User: The target is acetone carboxylase from Actinomycetota, possibly just one domain: MSGDRGTDAVLCSAKGCRAPARWALVWNNPKLHTPDREKVWTACDEHREQLAHHLAVRSFLRRVDPLA

The starting antibody Fv, numbered sequentially along each of its heavy (HC) and light (LC) chains, is: VH: QVQLQQSGPRLVRPSQTLSLTCAISGDSVTSTVNLWSWIRQSPSRGLEWLGRTYYYSKFYNDYAVSVKSRITVNPDTSRNQFTLQLNSVTPEDTALYYCARLNILSNTQAFDYWGQGTLVTVSS VL: QSALTQPASVSGSPGQSITISCTGTSSDIGGYYHVTWYQQHPDKAPKVLLYYVNKRPSGVSSRFSGSKSGNTASLTISGLQAEDQADYHCSSTLDGGTHVFGGGTKLTVL

Folding the sequences together gives this model.
Amino acid sequence: MSGDRGTDAVLCSAKGCRAPARWALVWNNPKLHTPDREKVWTACDEHREQLAHHLAVRSFLRRVDPLA
Amino acid sequence: QVQLQQSGPRLVRPSQTLSLTCAISGDSVTSTVNLWSWIRQSPSRGLEWLGRTYYYSKFYNDYAVSVKSRITVNPDTSRNQFTLQLNSVTPEDTALYYCARLNILSNTQAFDYWGQGTLVTVSS
Amino acid sequence: QSALTQPASVSGSPGQSITISCTGTSSDIGGYYHVTWYQQHPDKAPKVLLYYVNKRPSGVSSRFSGSKSGNTASLTISGLQAEDQADYHCSSTLDGGTHVFGGGTKLTVL
């Protein structure tokens, strides 16, 4: 019943972060996902680069989009 | 405007170490959003990615399996550059060497800036 | 001995369509969507032509298109023009974020 209310105020995905997200990091792990599957991590300005870096060095990151 | 300027010797003898430098302007070797690579090109093998360095809290490296035992990529923050060191070269290492950047925030996820290239001949 | 296989050369006449293949394995082309095509004119560094199999950067003509099926990626050039005469390289990523390239294809416009 609870738990879905946090998705309306999208929060940064970084461990322990409660800041509002401003970026969508779109990604895919080819070992786990079909090529058409798009996973999303959300990031605040402080953690955008950290989270993008984590995905990119594994070649999982597809793009970084601003959230509306 | 990002520019990558290469330097280093054009002739190296077999069994010696090939050493090339890539100086960065318009960006920083410590940028957390850039991956800095060496790529070489020869007629017989085409383009060949050799390895990279990148900064996140400290510097990390990844190397192609084919050269992993012989390669080191060294960043230099004070000069804003990174170097390729390839040990124990043979004539098969003769190639046009490029440095290149990959920006992780770019939608291309591809090498967007390249150095001018350095033709290195390994010969007696 | 390139990791990805491309034909060494392809030719076509102005106005024709041509296709350049790039064949790898399930560990690269077959498993990853980071398939990139680079165009390289003589004495120049490569430039990104297509990324993500079939996406065009700003400024790249819609005459360039890409696809992949199984372990093979394809670059198609329609309405061939003289300035398309260049070398074309495919690339893919591997597990762990490393990269592989094809051997390159020289396109001649007759």

Model: All structures and outcomes here come from comparing computed predictions, not from measurements.

User: HC Arg52, in CDR-H2, hydrogen-bonds to the backbone of target Val57. Were the binder to carry HC Arg52Asn, how would it fare against the start?

Model: Likely far worse, so the start stays. The mutant cannot be placed on the target with confidence. Asparagine can donate a hydrogen bond, but may be too short to reach that backbone.

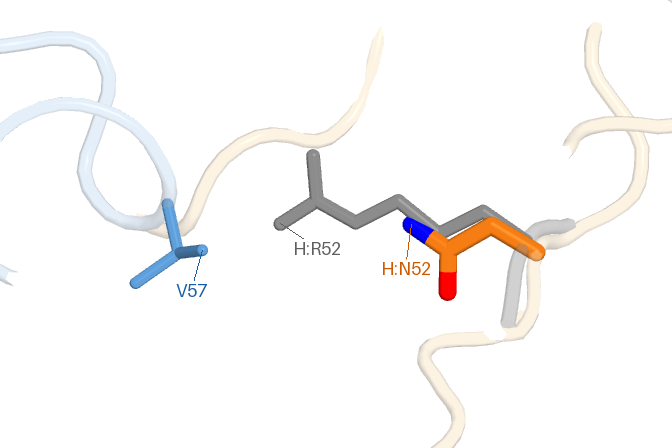
HC Arg52Asn is overlaid on the earlier pose near target Val57, with the old side chain gray, the new one orange and the target blue. In every panel, a dashed line is a polar contact in that particular model; a bond that most other predictions lack is treated as absent in the text.

User: LC Tyr33 in CDR-L1 and LC Tyr52 in CDR-L2 lie against target Arg62, and the latter hydrogen-bonds to the backbone of target Leu61 and Arg62. Does LC Tyr33Lys with LC Tyr52Phe outperform the start?

Model: Yes, it is predicted to, and both mutations carry forward. LC Lys33 touches target Pro35 and forms a salt bridge with Asp36, though it also rests against the like-charged Arg62. LC Phe52 loses the hydrogen bonds but keeps the packing. The salt bridge may help, but neither mutation can be credited alone.

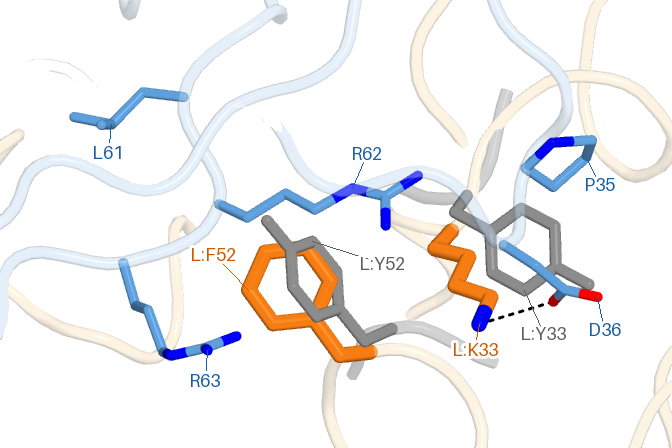
LC Tyr33Lys and Tyr52Phe are shown with target Pro35, Asp36, Leu61 and Arg62.

User: After HC Arg52Tyr replaces the arginine bonded to target Val57, how well does the binder bind?

Model: Probably far less well than the best design so far. No reliable pose emerges, suggesting that a bulky ring cannot replace arginine's flexible, charged hydrogen-bond donor.

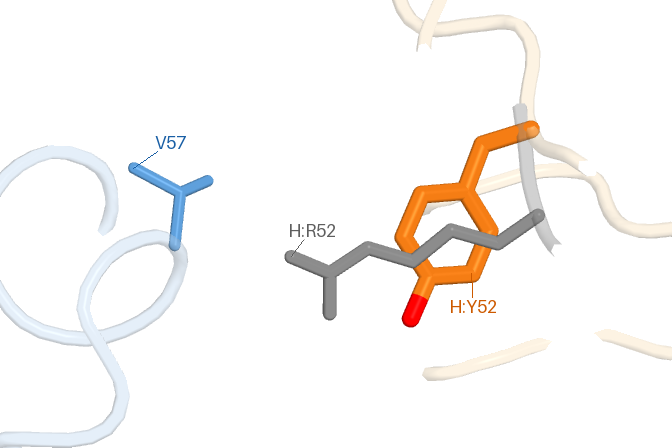
HC Arg52Tyr is shown with target Val57.

User: HC Asn107, in CDR-H3, grazes target Arg62 through Asp65. How would HC Asn107Gln fare?

Model: Likely worse. Glutamine finds no lasting contact, and LC Lys33 loses target Pro35 and the Asp36 salt bridge. The extra length may disturb the neighboring loops' fit.

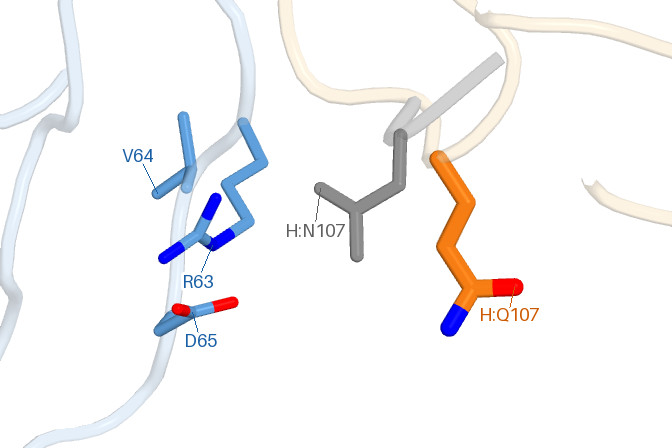
HC Asn107Gln is shown with target Arg63, Val64 and Asp65.

User: LC Thr98, in CDR-L3, only brushes target Ser59. Is LC Thr98Ile an improvement?

Model: No, it is predicted to be on par and is not kept. Isoleucine brushes the same serine, so the threonine hydroxyl seems to add little.

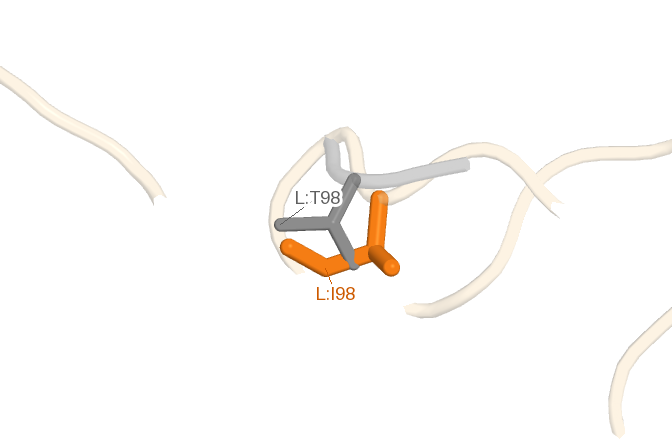
LC Thr98Ile is shown in close-up.

User: HC Ile104, in CDR-H3, rests on target Ala52, His53 and Ala56. How is binding after HC Ile104Val?

Model: Probably better, making this the best design so far. Valine keeps both alanines and gives up the histidine. HC Thr32 gains a backbone hydrogen bond to target His53, and HC Leu105 meets target Arg48. A smaller hydrophobic side chain may let the loops settle against this helix.

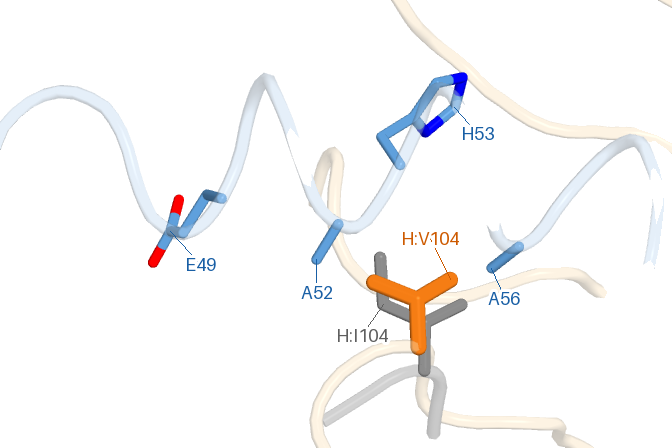
HC Ile104Val is shown with target Ala52, His53 and Ala56.

User: HC Gln109, in CDR-H3, touches target Leu61. Were the binder to carry HC Gln109Leu, how would it compare?

Model: Likely worse. Leucine touches target Leu61 and Arg62, and LC Tyr32 gains target Ser59, so the contacts do not explain the decline. The polar amide may suit this spot better.

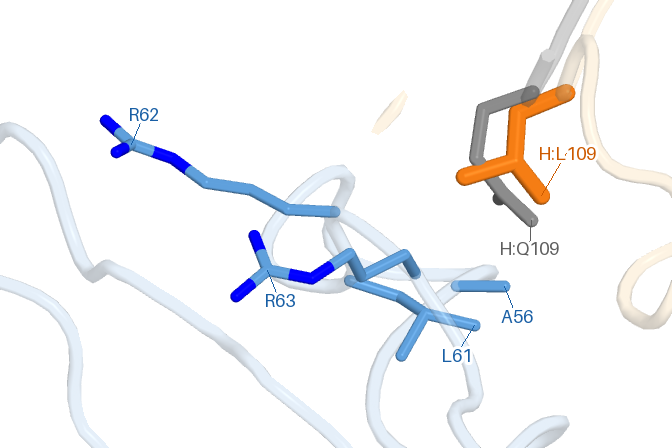
HC Gln109Leu is shown with target Ala56, Leu61 and Arg62.

User: HC Asn107 now grazes target Arg62, while LC Gly96, in CDR-L3, skims target Val57 and Arg58. Does HC Asn107Trp with LC Gly96Glu beat the best design so far?

Model: No, the prediction is far worse, with no dependable pose. Both mutations add bulk, and one also replaces a flexible glycine with a charged residue. Either or both could be responsible.

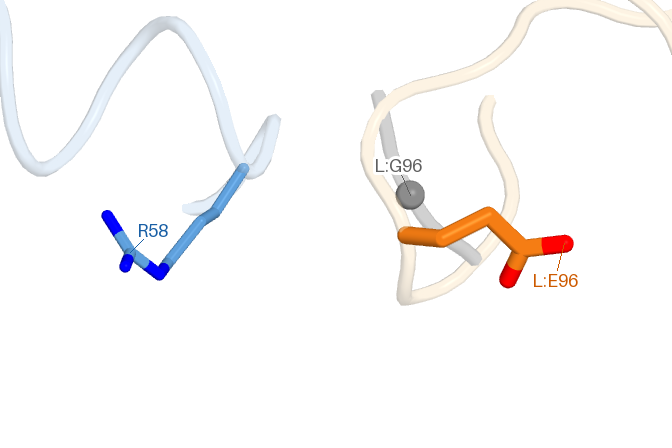
LC Gly96Glu is shown with target Arg58.

User: LC His34, in CDR-L1, hydrogen-bonds to the backbone of target Ser59 and Leu61. After LC His34Glu, how well does the binder bind?

Model: Probably less well. Glutamate trades those bonds for a salt bridge with target Arg62, whose charge is no longer close to that of LC Lys33. HC Val104 gains target His53, and LC Tyr32 gains target His33 and Thr34. These gains apparently do not repay the lost backbone bonds.

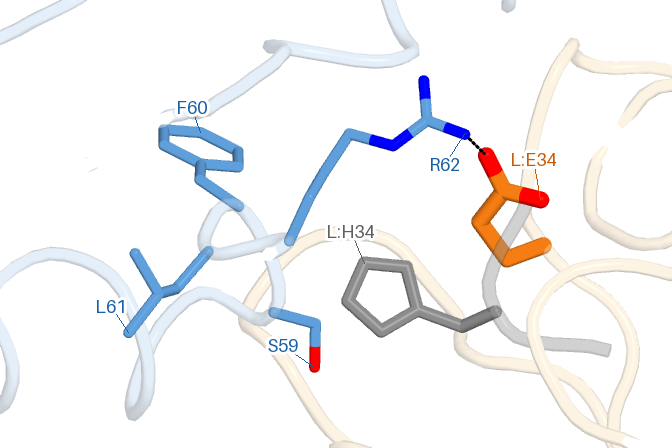
LC His34Glu is shown with target Ser59, Leu61 and Arg62.

User: HC Tyr55, in CDR-H2, has only marginal contact with target His53. How would HC Tyr55Phe fare?

Model: Likely on par, so tyrosine stays. Phenylalanine makes the same faint contact, suggesting that the hydroxyl is dispensable.

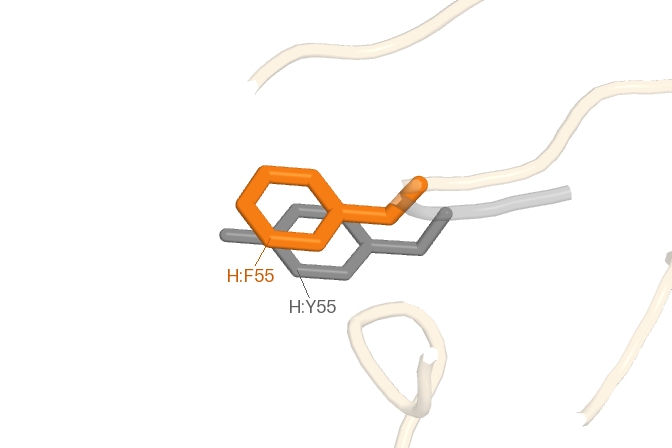
HC Tyr55Phe is shown in close-up.

User: Is it correct to say that HC Tyr55Ile, at that same spot by target His53, outperforms the best design so far?

Model: No, it is predicted to underperform. It gains a backbone hydrogen bond to target His53, but HC Tyr56 loses its packing against target Gln50. An aromatic ring may support this loop better than a branched side chain does.

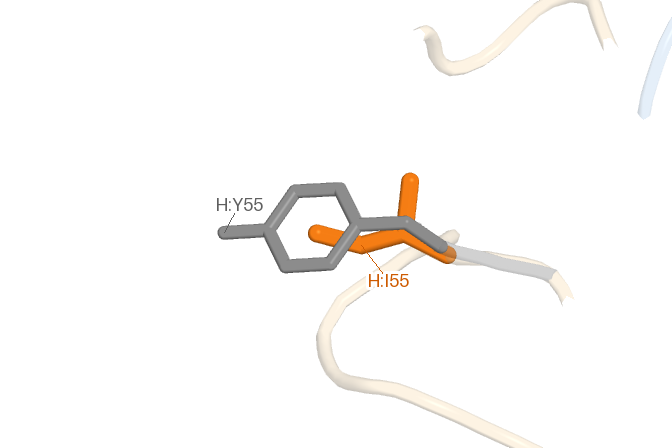
HC Tyr55Ile is shown in close-up.

User: LC Tyr32, in CDR-L1, lies against target Pro30. How is binding after LC Tyr32Phe?

Model: Probably about the same, and the mutation is not kept. The ring touches target Pro30 and Pro35. The charge of LC Lys33 no longer sits near target Arg62, but LC His34 loses its bond to target Leu61, so gains and losses may cancel.

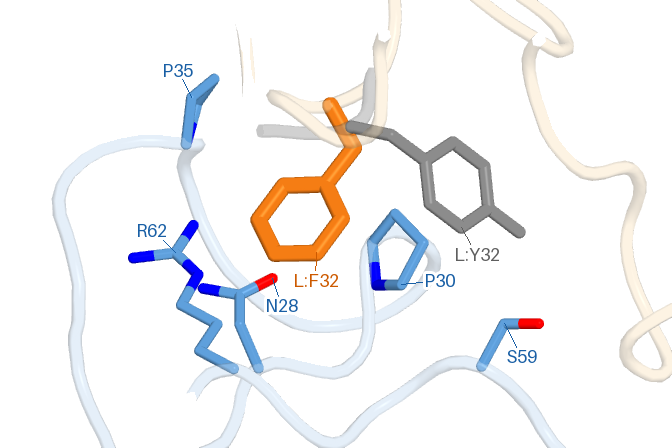
LC Tyr32Phe is shown with target Pro30, Pro35, Ser59 and Arg62.

User: Were HC Tyr55Gly to remove the side chain that grazes target His53, how would the binder fare?

Model: Likely far worse. Glycine holds no stable contact, and the binder takes a different pose. With phenylalanine tolerated and isoleucine worse, the ring plausibly shapes CDR-H2, which glycine would loosen.

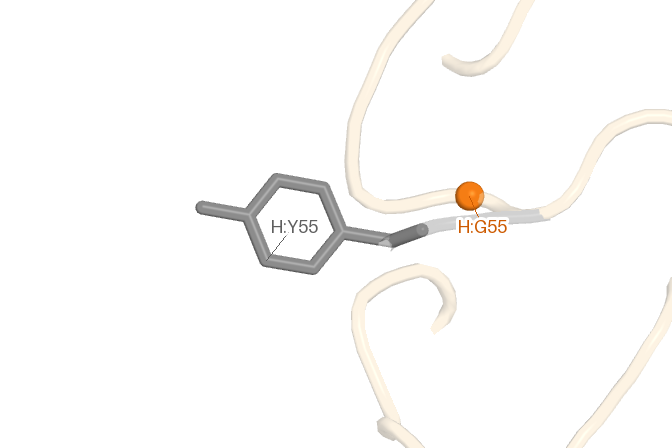
HC Tyr55Gly is shown with the earlier binder overlaid on the mutant's pose.

User: LC Gly31, in CDR-L1, lightly touches target Pro30 and Pro35. Is LC Gly31Pro an improvement?

Model: No, it is predicted to do worse. The contacts are unchanged and offer no explanation, though proline may restrict a backbone shape that glycine allows.

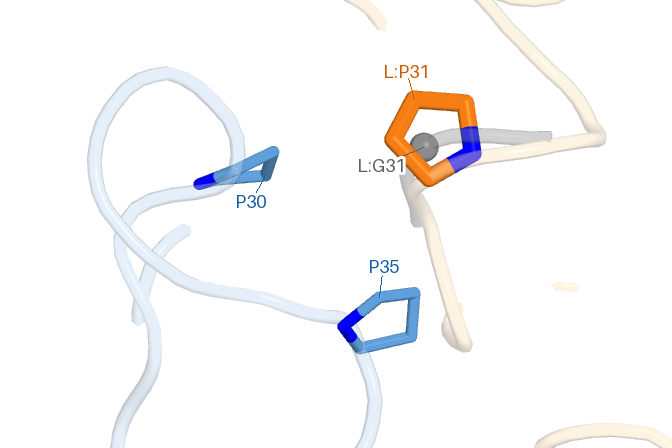
LC Gly31Pro is shown with target Pro30 and Pro35.

User: After HC Arg52Val, at the position bonded to the backbone of target Val57, how well does the binder bind?

Model: Probably far less well, and its placement is uncertain. Valine's side chain cannot hydrogen-bond. Since asparagine and tyrosine also fail here, arginine's combination of reach and charge seems to matter.

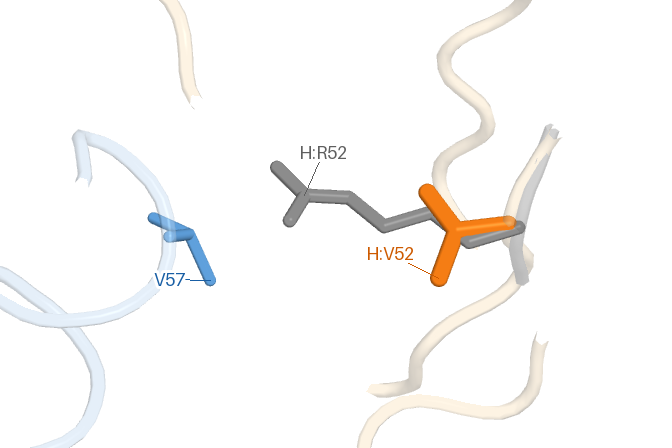
HC Arg52Val is shown with target Val57.

User: LC Thr98 has no persistent target contact in the best design so far. How would LC Thr98Arg fare?

Model: Likely better, and it carries forward. Arginine has no persistent contact either, although LC Tyr32 gains target Ser59. Direct contacts do not explain the benefit. As isoleucine is neutral here, an indirect effect of charge or loop shape is possible.

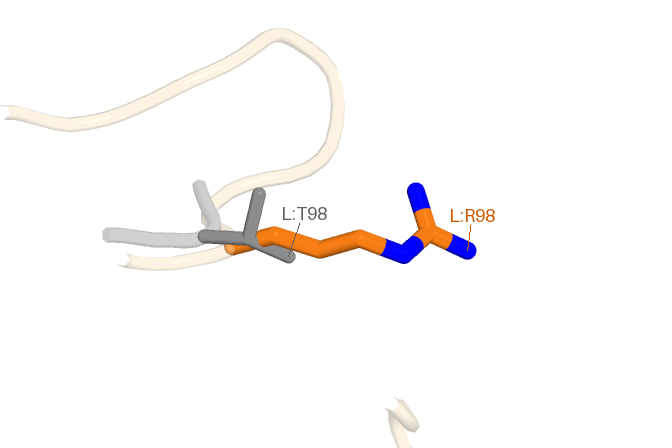
LC Thr98Arg is shown in close-up.

User: LC His34 now hydrogen-bonds to the backbone of target Leu61. Does LC His34Ser outperform the best design so far?

Model: No, it is expected to bind less well. Serine makes no lasting contact, and LC Tyr32 loses target Ser59, though HC Gln109 picks up target Leu61. Like the glutamate mutant, this points to the value of histidine's backbone bond.

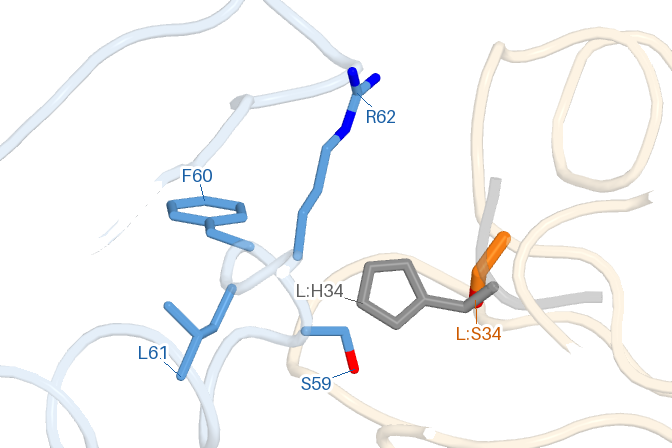
LC His34Ser is shown with target Ser59, Leu61 and Arg62.

User: HC Val33, in CDR-H1, touches target Glu49, and LC Lys33 lies against the like-charged target Arg62. How is binding after HC Val33Lys with LC Lys33Tyr?

Model: Probably about as good as before, so neither is kept. HC Lys33 touches target Glu49 and adds a backbone hydrogen bond to it, while LC Tyr33 meets target Arg62 without repulsion. HC Thr32 also bonds to target Glu49, HC Val104 gains target His53, and LC His34 gains target Ser59. The added contacts bring no net benefit, and the two mutations' effects cannot be separated.

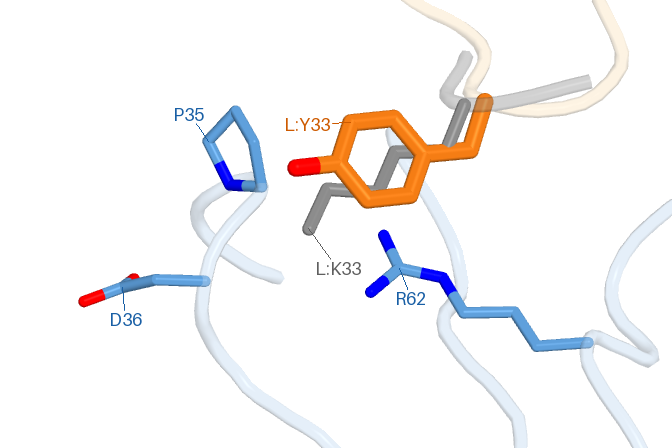
LC Lys33Tyr is shown with target Pro35, Asp36 and Arg62.

User: Which design is best overall?

Model: The one carrying HC Ile104Val with LC Tyr33Lys, Tyr52Phe and Thr98Arg: VH: QVQLQQSGPRLVRPSQTLSLTCAISGDSVTSTVNLWSWIRQSPSRGLEWLGRTYYYSKFYNDYAVSVKSRITVNPDTSRNQFTLQLNSVTPEDTALYYCARLNVLSNTQAFDYWGQGTLVTVSS VL: QSALTQPASVSGSPGQSITISCTGTSSDIGGYKHVTWYQQHPDKAPKVLLYFVNKRPSGVSSRFSGSKSGNTASLTISGLQAEDQADYHCSSTLDGGRHVFGGGTKLTVL

It is predicted to bind far better than the start, with moderate confidence in the modelled interface.

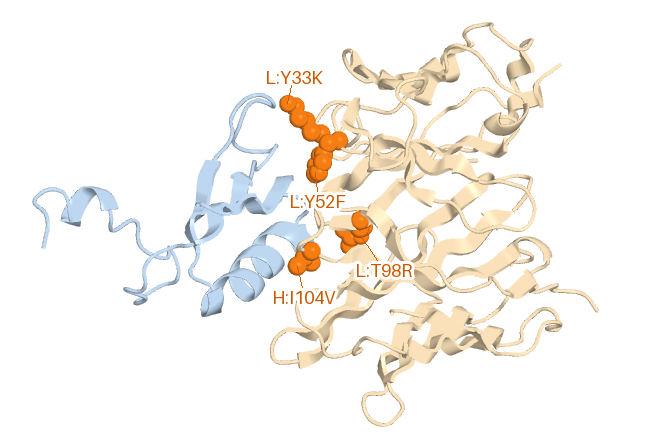
The whole complex shows the target in pale blue, the binder in pale orange and side chains that differ from the start as orange spheres.

User: What does this target want from a binder?

Model: The predictions favor side chains that hydrogen-bond to its backbone: above all HC Arg52 at target Val57, and also LC His34 at target Leu61.

Along the target helix from Arg48 to Arg58, they favor compact valine over isoleucine at HC position 104. HC Val33, Leu35, Tyr54, Tyr56 and Leu105 supply further hydrophobic and aromatic packing, and HC Thr32 and Tyr56 add hydrogen bonds. Elsewhere, a ring at LC position 32 covers target Pro30, LC Lys33 and Phe52 meet target Arg62, LC Thr93 touches target Ser59, and LC Asp95 pairs with target Lys31. Several of these roles rest on modelled contacts alone.

Where contact is sparse, the predictions favor an aromatic ring at HC position 55, arginine at LC position 98 and glycine over proline at LC position 31. They disfavor enlarging HC Asn107, putting leucine in place of HC Gln109, and giving up the backbone bonds of HC Arg52 or LC His34, even when a salt bridge replaces the latter's.